Our target is a bacterial YgiT-type zinc finger domain-containing protein: MGSAIRETYSEQHVTYTLEMDGKFYIVEHVPARVCLETGEQYFAPETVENIQKIIWGQRKPVKVIETPVYEFGLVATHP

Our starting nanobody, numbered straight along its chain, is: EVQLVESGGGLVKPGGSLRLSCAASGFTISDYAMAWFRQAPGKEREFVSAITAGGDTTYADSVKGRFTISRDNAKNSLYLQMNSLRAEDTAVYYCARHSLRLGTSSSSGKVYWGQGTLVTVSS

A model of the two together, with the target as the first chain:
Amino acid sequence: MGSAIRETYSEQHVTYTLEMDGKFYIVEHVPARVCLETGEQYFAPETVENIQKIIWGQRKPVKVIETPVYEFGLVATHP
Amino acid sequence: EVQLVESGGGLVKPGGSLRLSCAASGFTISDYAMAWFRQAPGKEREFVSAITAGGDTTYADSVKGRFTISRDNAKNSLYLQMNSLRAEDTAVYYCARHSLRLGTSSSSGKVYWGQGTLVTVSS
């Protein structure tokens, strides 16, 4: 069957994250359409433009958070 | 494969001008936000200027009025015109592409970088 699959979308607010130079930039409450069947998120063109302006504009962040970072490796049984 | 190749750096006296170029391959430049960053010796890489997929421009305060970002979609290239150069503009300049593409989306991504071009402003 090569027919189109019927997909269902929900309007949601999501978090967008960008990694740059070992730092993470977080944009909260981004409006998106989310495909309920696949989980794929779609931003309207104006939302994409706003994300780009927020991250690479000169806006001050509303908050800064600390987040734990882990290195992948084998866990030693006798440290 | 995504590639960004900067050129146009060199040695210039204070007050002089340079034009940097970034040739992009592996993607269509007008689908993404593009930017210039710079890194002076011993410092972190800092934002210089950006142009969104829709063509809106942003500049760091330290370069406003002196630098102009532009792109040529037919040549798939990004430019930075630098005028009235100062000693503090000395840095390696990097071309950068945002991860977020116009027309598609992902909740996360990373910046793609070129290898950089050195600009030296020497009094």
């Amino acid at each position: 069957m090569g027919s189109a699959i019927r997909e269902t979308y929900s309007e949601q607010h999501v978090t967008y994250t960008l990694e740059m130079d070992g730092k993470f930039y977080i944009v909260e409450h981004v409006p998106a359409r989310v495909c309920l069947e696949t989980g794929e998120q779609y931003f309207a063109p104006e939302t994409v433009e706003n994300i780009q302006k927020i991250i690479w504009g000169q806006r001050k962040p509303v908050k800064v958070i600390e987040t734990p970072v882990y290195e992948f490796g084998l866990v030693a049984t006798h440290p | 494969e995504v590639q960004l190749v900067e050129s146009g750096g060199g040695l210039v006296k204070p007050g002089g001008s340079l034009r940097l170029s970034c040739a992009a391959s592996g993607f269509t430049i007008s689908d993404y936000a593009m930017a210039w960053f710079r890194q002076a010796p011993g410092k972190e890489r800092e934002f210089v200027s950006a142009i969104t997929a829709g063509g809106d421009t942003t500049y760091a305060d330290s370069v406003k009025g002196r630098f102009t970002i532009s792109r040529d979609n037919a040549k798939n290239s990004l430019y930075l015109q630098m005028n009235s150069l100062r000693a503090e503009d000395t840095a390696v300049y990097y071309c950068a592409r945002h991860s977020l593409r116009l027309g598609t989306s992902s909740s996360s991504g990373k910046v793609y970088w070129g290898q950089g071009t050195l600009v030296t402003v020497s009094s």

Everything we conclude here about structure and binding comes from computational prediction rather than measurement.

We begin by changing the binder's Ala33 to Leu, in CDR1, where the alanine nestles against the target's Gln52 and Trp56. Predicted affinity falls sharply. The variant has no reliable modelled pose, so we can only infer that leucine is too large to fit against this helix. Alanine stays.

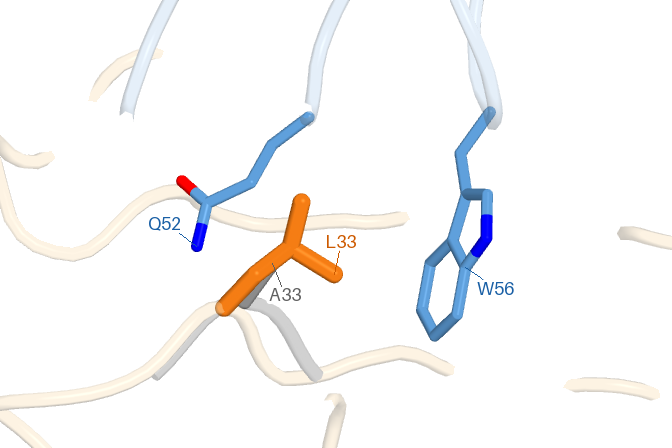
Ala33 to Leu, with the old side chain in gray, the new one in orange, and the target's Gln52 and Trp56 in blue. Here and below, any dashes link polar atoms that lie close in one sampled model; the text goes by what most predictions agree on, which may be fewer bonds.

Next we change Thr104 to Lys, in CDR3, where the threonine makes no lasting contact with the target. Predicted affinity rises. The lysine lies against the target's Glu40 and Tyr42 and forms a salt bridge with Glu40, while the binder's Ser105 gains a backbone-to-backbone hydrogen bond with the target's Gln41. A long, positive side chain apparently reaches a partner that threonine cannot. This variant becomes the parent sequence, on which further changes are made.

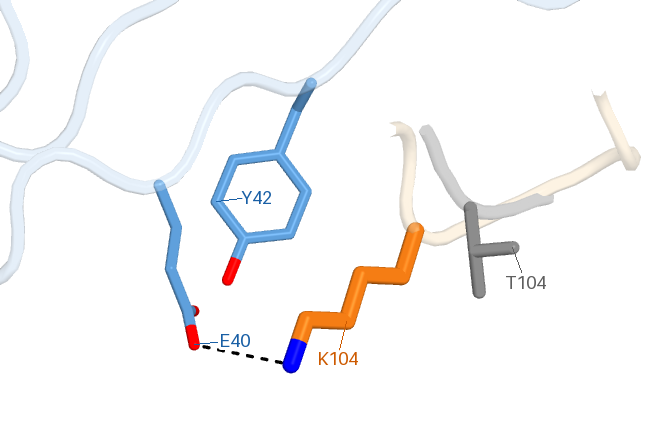
Thr104 to Lys, beside the target's Glu40 and Tyr42.

Next door, we change Ser105 to Tyr. Besides its backbone bond to Gln41, the serine rests on the target's Phe43. Here predicted affinity falls. Tyrosine leans on Gln41 but loses both of those interactions, and the binder's Lys104 no longer packs against Glu40. The ring probably pushes the loop off the target's strand, and we keep serine.

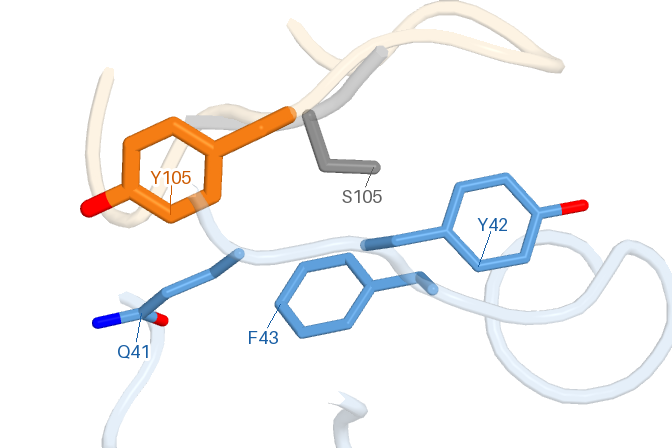
Ser105 to Tyr, with the target's Gln41, Tyr42 and Phe43.

Still in CDR3, we change Leu102 to Trp, where the leucine covers the target's Pro45 and Val48. The result is a rise in predicted affinity. Tryptophan covers the same residues, and hydrogen bonds appear from the binder's His98 to the target's Tyr16, and between the backbones of the binder's Gly103 and the target's Phe43. The broad ring may seat the whole loop better on this nonpolar patch. Trp102 joins the parent sequence.

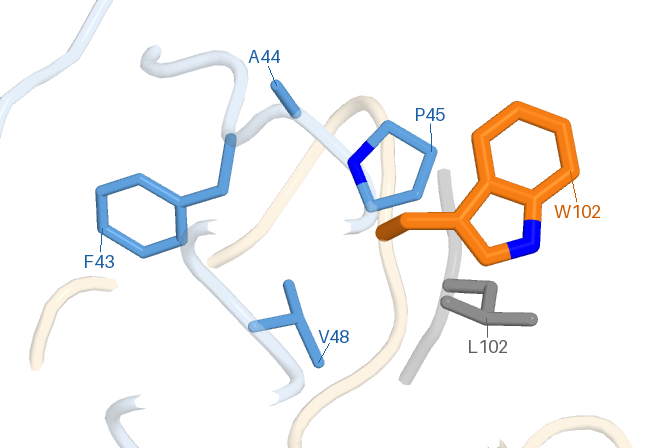
Leu102 to Trp, near the target's Phe43, Ala44, Pro45 and Val48.

Now we change that Trp102 to Tyr, at the same contact with Pro45 and Val48. Predicted affinity falls. Tyrosine retains both contacts and hydrogen-bonds to the target's Glu49. Elsewhere in the binder, Leu100 gains a backbone hydrogen bond to the target's Gln52, while Thr52 loses its packing against Glu49. The added polar bonds seem not to make up for the smaller ring, so tryptophan remains.

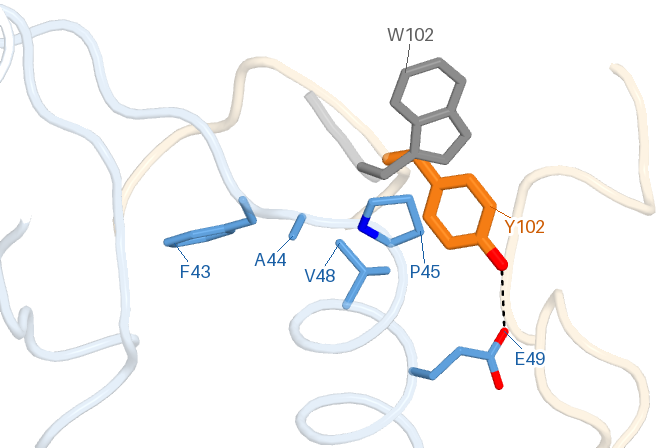
Trp102 to Tyr, with the target's Pro45, Val48 and Glu49.

In CDR2, we change Thr52 to Asp. The threonine hydrogen-bonds to the target's Glu49 and sits against both Glu49 and Gln52. With aspartate, predicted affinity falls. Two negative charges are now close together, and the binder's Ala53 and Gly54 lose their backbone hydrogen bonds to Gln52 and Glu49, although Leu100 gains one to Gln52. Repulsion likely loosens CDR2 from the helix. We retain threonine.

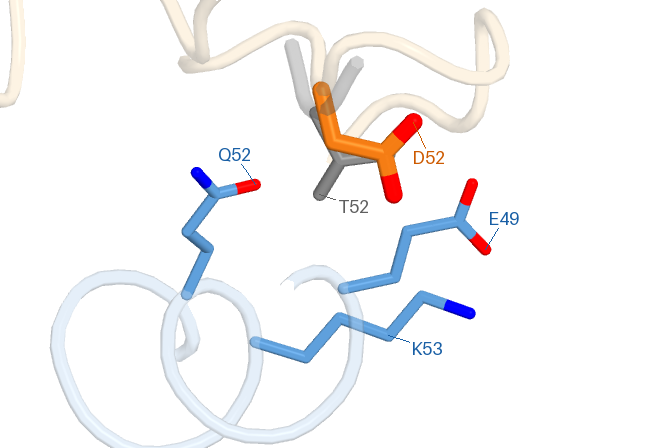
Thr52 to Asp, facing the target's Glu49, Gln52 and Lys53.

Back in CDR3, we change Val111 to Trp. The valine sits among the target's Leu18, Met20 and Trp56. Predicted affinity falls steeply. Tryptophan touches the same residues, but the binder's Ala35 and Phe37 lose contact with Trp56, which meets the binder's Thr58 instead, and Thr52 comes away from the target's Gln52. The extra bulk seems to wedge the hydrophobic core apart, so valine stays.

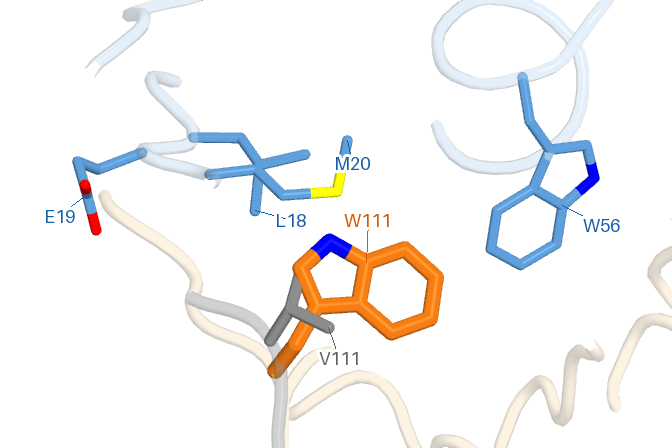
Val111 to Trp, among the target's Leu18, Glu19, Met20 and Trp56.

Nearby, we change Gly109 to Val. The glycine's backbone hydrogen-bonds to the backbone of the target's Thr17 and Glu19. The fall in predicted affinity is large. No dependable pose emerges, but such close pairing with a strand plausibly leaves no room for a branched side chain, or needs backbone angles that favor glycine. We drop this change.

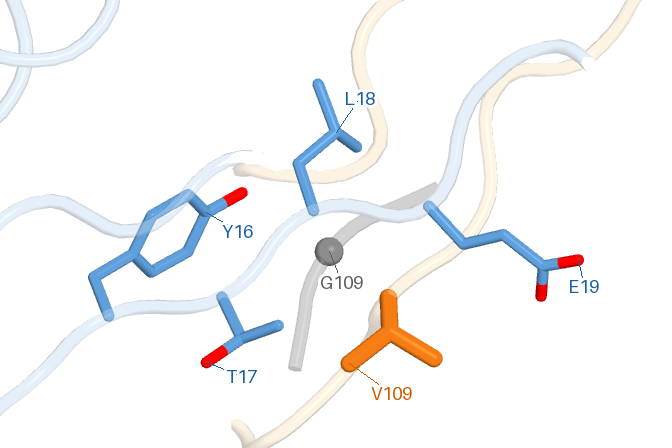
Gly109 to Val, along the target's Tyr16, Thr17, Leu18 and Glu19.

In CDR1, we change Tyr32 to Trp, where the tyrosine only grazes the target's Gln52. This variant's predicted affinity falls. Tryptophan finds no stable contact, and Gln52 loses its packing with the binder's Thr52 and its hydrogen bond to Ala53, while gaining one to Leu100. The larger ring may disturb the neighboring CDR2 loop. Tyrosine stays.

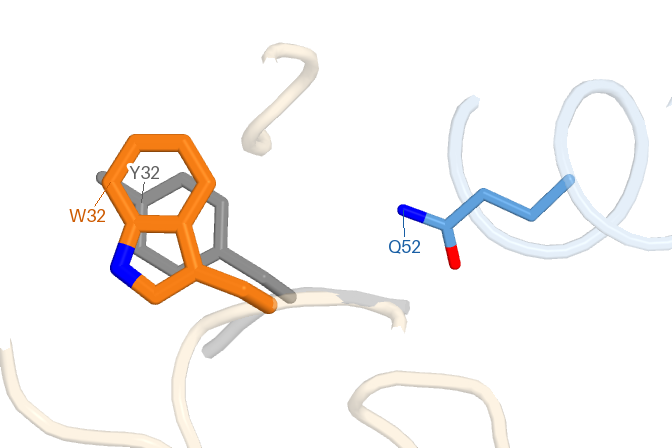
Tyr32 to Trp, with the target's Gln52.

At the same glancing contact with Gln52, we change Tyr32 to Arg. Predicted affinity is about the same. Arginine also just brushes Gln52, and the binder's Ser107 picks up contacts with the target's Tyr16 and Gln41, to no evident benefit. This edge position seems to tolerate a flexible, polar side chain, but the parent sequence keeps tyrosine.

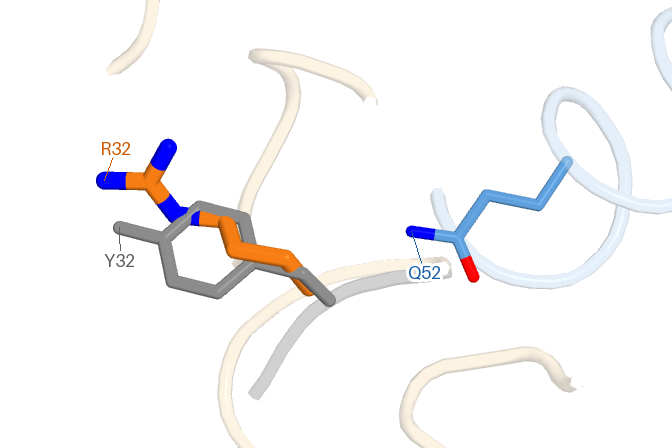
Tyr32 to Arg, with the target's Gln52.

In CDR2, we change Asp56 to Glu. The aspartate lies against the target's Lys53 and forms a salt bridge with it, while sitting near the target's negative Glu49. Predicted affinity holds steady. Glutamate keeps both the attraction and the repulsion, so its extra length probably leaves the balance unaltered. We stay with aspartate.

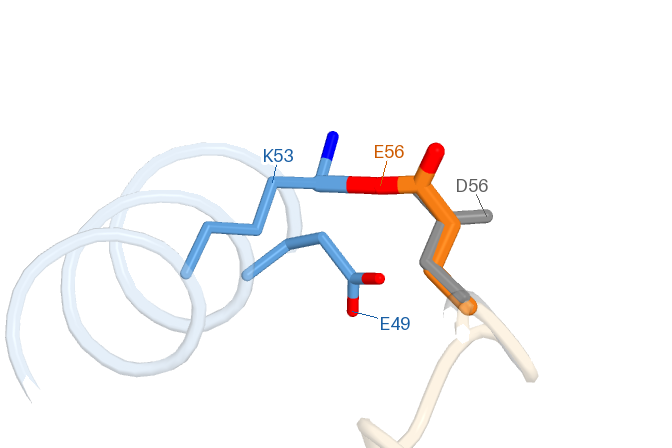
Asp56 to Glu, near the target's Glu49 and Lys53.

Returning to CDR1, we change Ala33 to Arg, where the methyl group meets the target's Gln52 and Trp56. Predicted affinity falls a long way. As with leucine, the binder cannot be placed with confidence. Since a nonpolar and a charged replacement fare alike, size is the likely problem, and alanine remains.

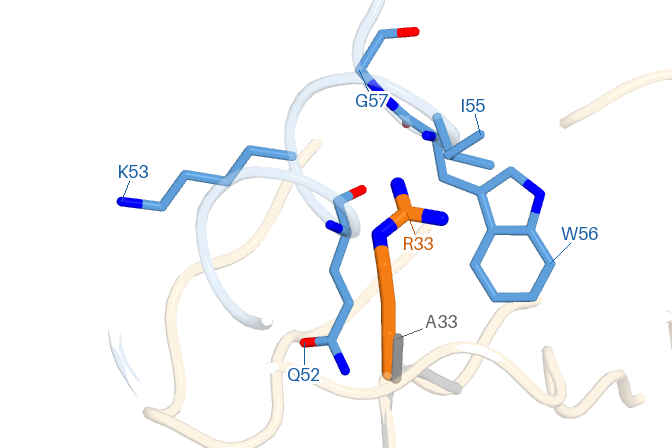
Ala33 to Arg, laid onto the parent sequence's pose, with the target's Gln52, Lys53, Ile55, Trp56 and Gly57.

In CDR3, we change Arg101 to Asp. The arginine makes only faint contact with the target's Val48. We see predicted affinity fall. Aspartate touches Val48 just as lightly, but the backbone bond between the binder's Gly103 and the target's Phe43 disappears. Arginine, which we keep, may matter mainly for the shape of the loop.

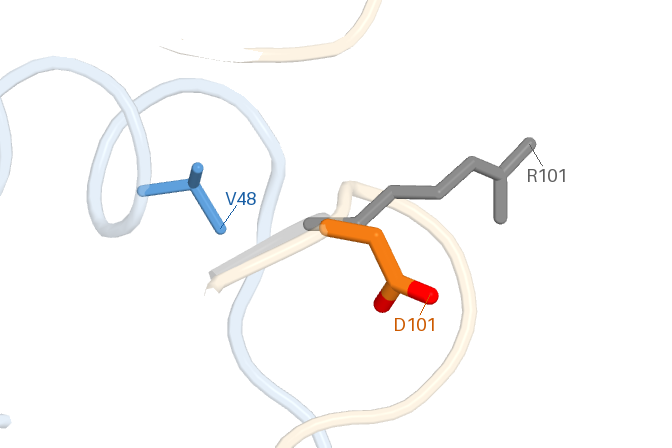
Arg101 to Asp, beside the target's Val48.

Further along the loop, we change Ser108 to Lys, where the serine skims the target's Tyr16 and Thr17. Predicted affinity rises. Lysine itself still hardly touches them, though the binder's Ser107 now rests on Tyr16. Contacts do not really explain the gain, since that same packing appears with Arg32 without any benefit. Lys108 enters the parent sequence.

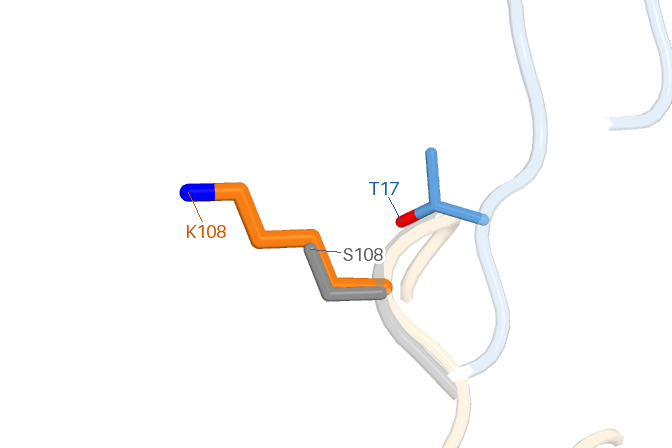
Ser108 to Lys, beside the target's Thr17.

Now we change Val111 to Ile. In the current parent sequence, this CDR3 valine contacts the target's Met20 and Trp56. Predicted affinity is essentially unchanged. Isoleucine also reaches the target's Leu18, but the binder's His98 loses its own contact there. It looks like an even trade, and we keep valine.

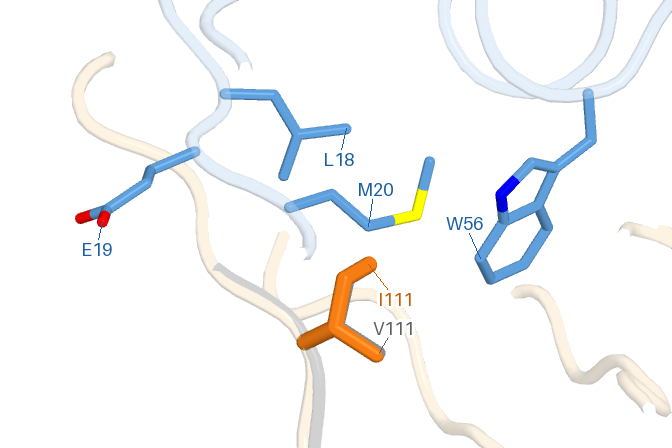
Val111 to Ile, among the target's Leu18, Glu19, Met20 and Trp56.

At the base of CDR3, we change Arg97 to Ala. The arginine is in marginal contact with the target's Trp56. Predicted affinity stays level. Alanine's contact is equally marginal. The binder's Ala96 and His98 gain packing with the target's Trp56 and Ile55, respectively, while its Arg45 loses packing with the target's Asp21. The long side chain appears dispensable, but the change is not carried forward.

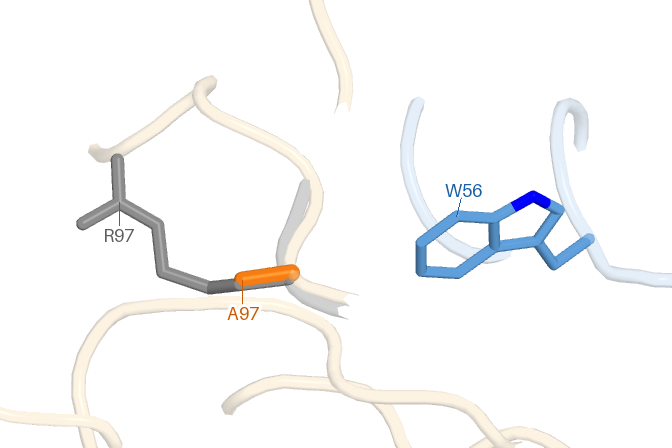
Arg97 to Ala, near the target's Trp56.

In CDR1, we change Tyr32 to Leu, again where the tyrosine brushes the target's Gln52. Predicted affinity falls. Leucine makes the same light contact, so the interface offers no clear reason. Taken with tryptophan and arginine, it may mean that this position prefers a side chain with a polar tip. Tyrosine remains.

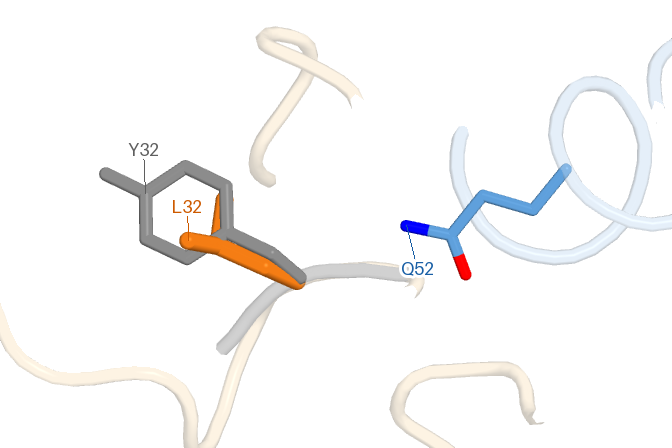
Tyr32 to Leu, with the target's Gln52.

The best variant overall combines Leu102 to Trp, Thr104 to Lys and Ser108 to Lys, all in CDR3. Its predicted affinity is far above that of the starting nanobody, and its interface is modelled with confidence. Its sequence is: EVQLVESGGGLVKPGGSLRLSCAASGFTISDYAMAWFRQAPGKEREFVSAITAGGDTTYADSVKGRFTISRDNAKNSLYLQMNSLRAEDTAVYYCARHSLRWGKSSSKGKVYWGQGTLVTVSS

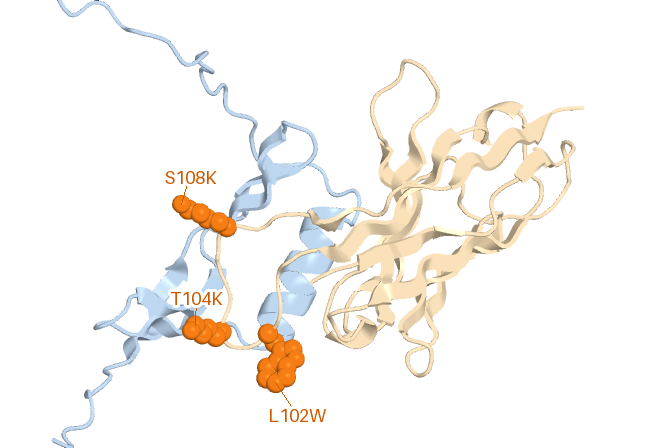
The whole final complex, with the target in pale blue, the binder in pale orange, and the side chains that differ from the start as orange spheres.

So what does this target want from a binder? The predictions favor a closely fitted hydrophobic core around the target's Trp56 and Met20, built from the binder's Ala33, Ala35, Phe37, Phe47, Ala50, Val111 and Trp113. Position 33 does best small, and position 111 takes valine or isoleucine. Along the target's strands, they favor backbone pairing through the binder's small Ser105, Ser107 and Gly109.

Larger side chains are favored where there is surface to cover or a charge to meet: the binder's His98 and Leu100 against the target's Tyr16, tryptophan at 102 over Pro45, and lysine at 104 beside Glu40. In CDR2, the predictions favor neutral Thr52 next to the target's Glu49, and accept either acidic residue at 56 opposite Lys53. They also favor the binder's Arg101, Lys108, and tyrosine or arginine at 32, for less certain reasons.

What they disfavor is a negative charge at binder position 52 or 101, tryptophan or leucine at 32, a bulky ring at 105 and, most strongly, overfilling the tight spaces at 33, 109 and 111.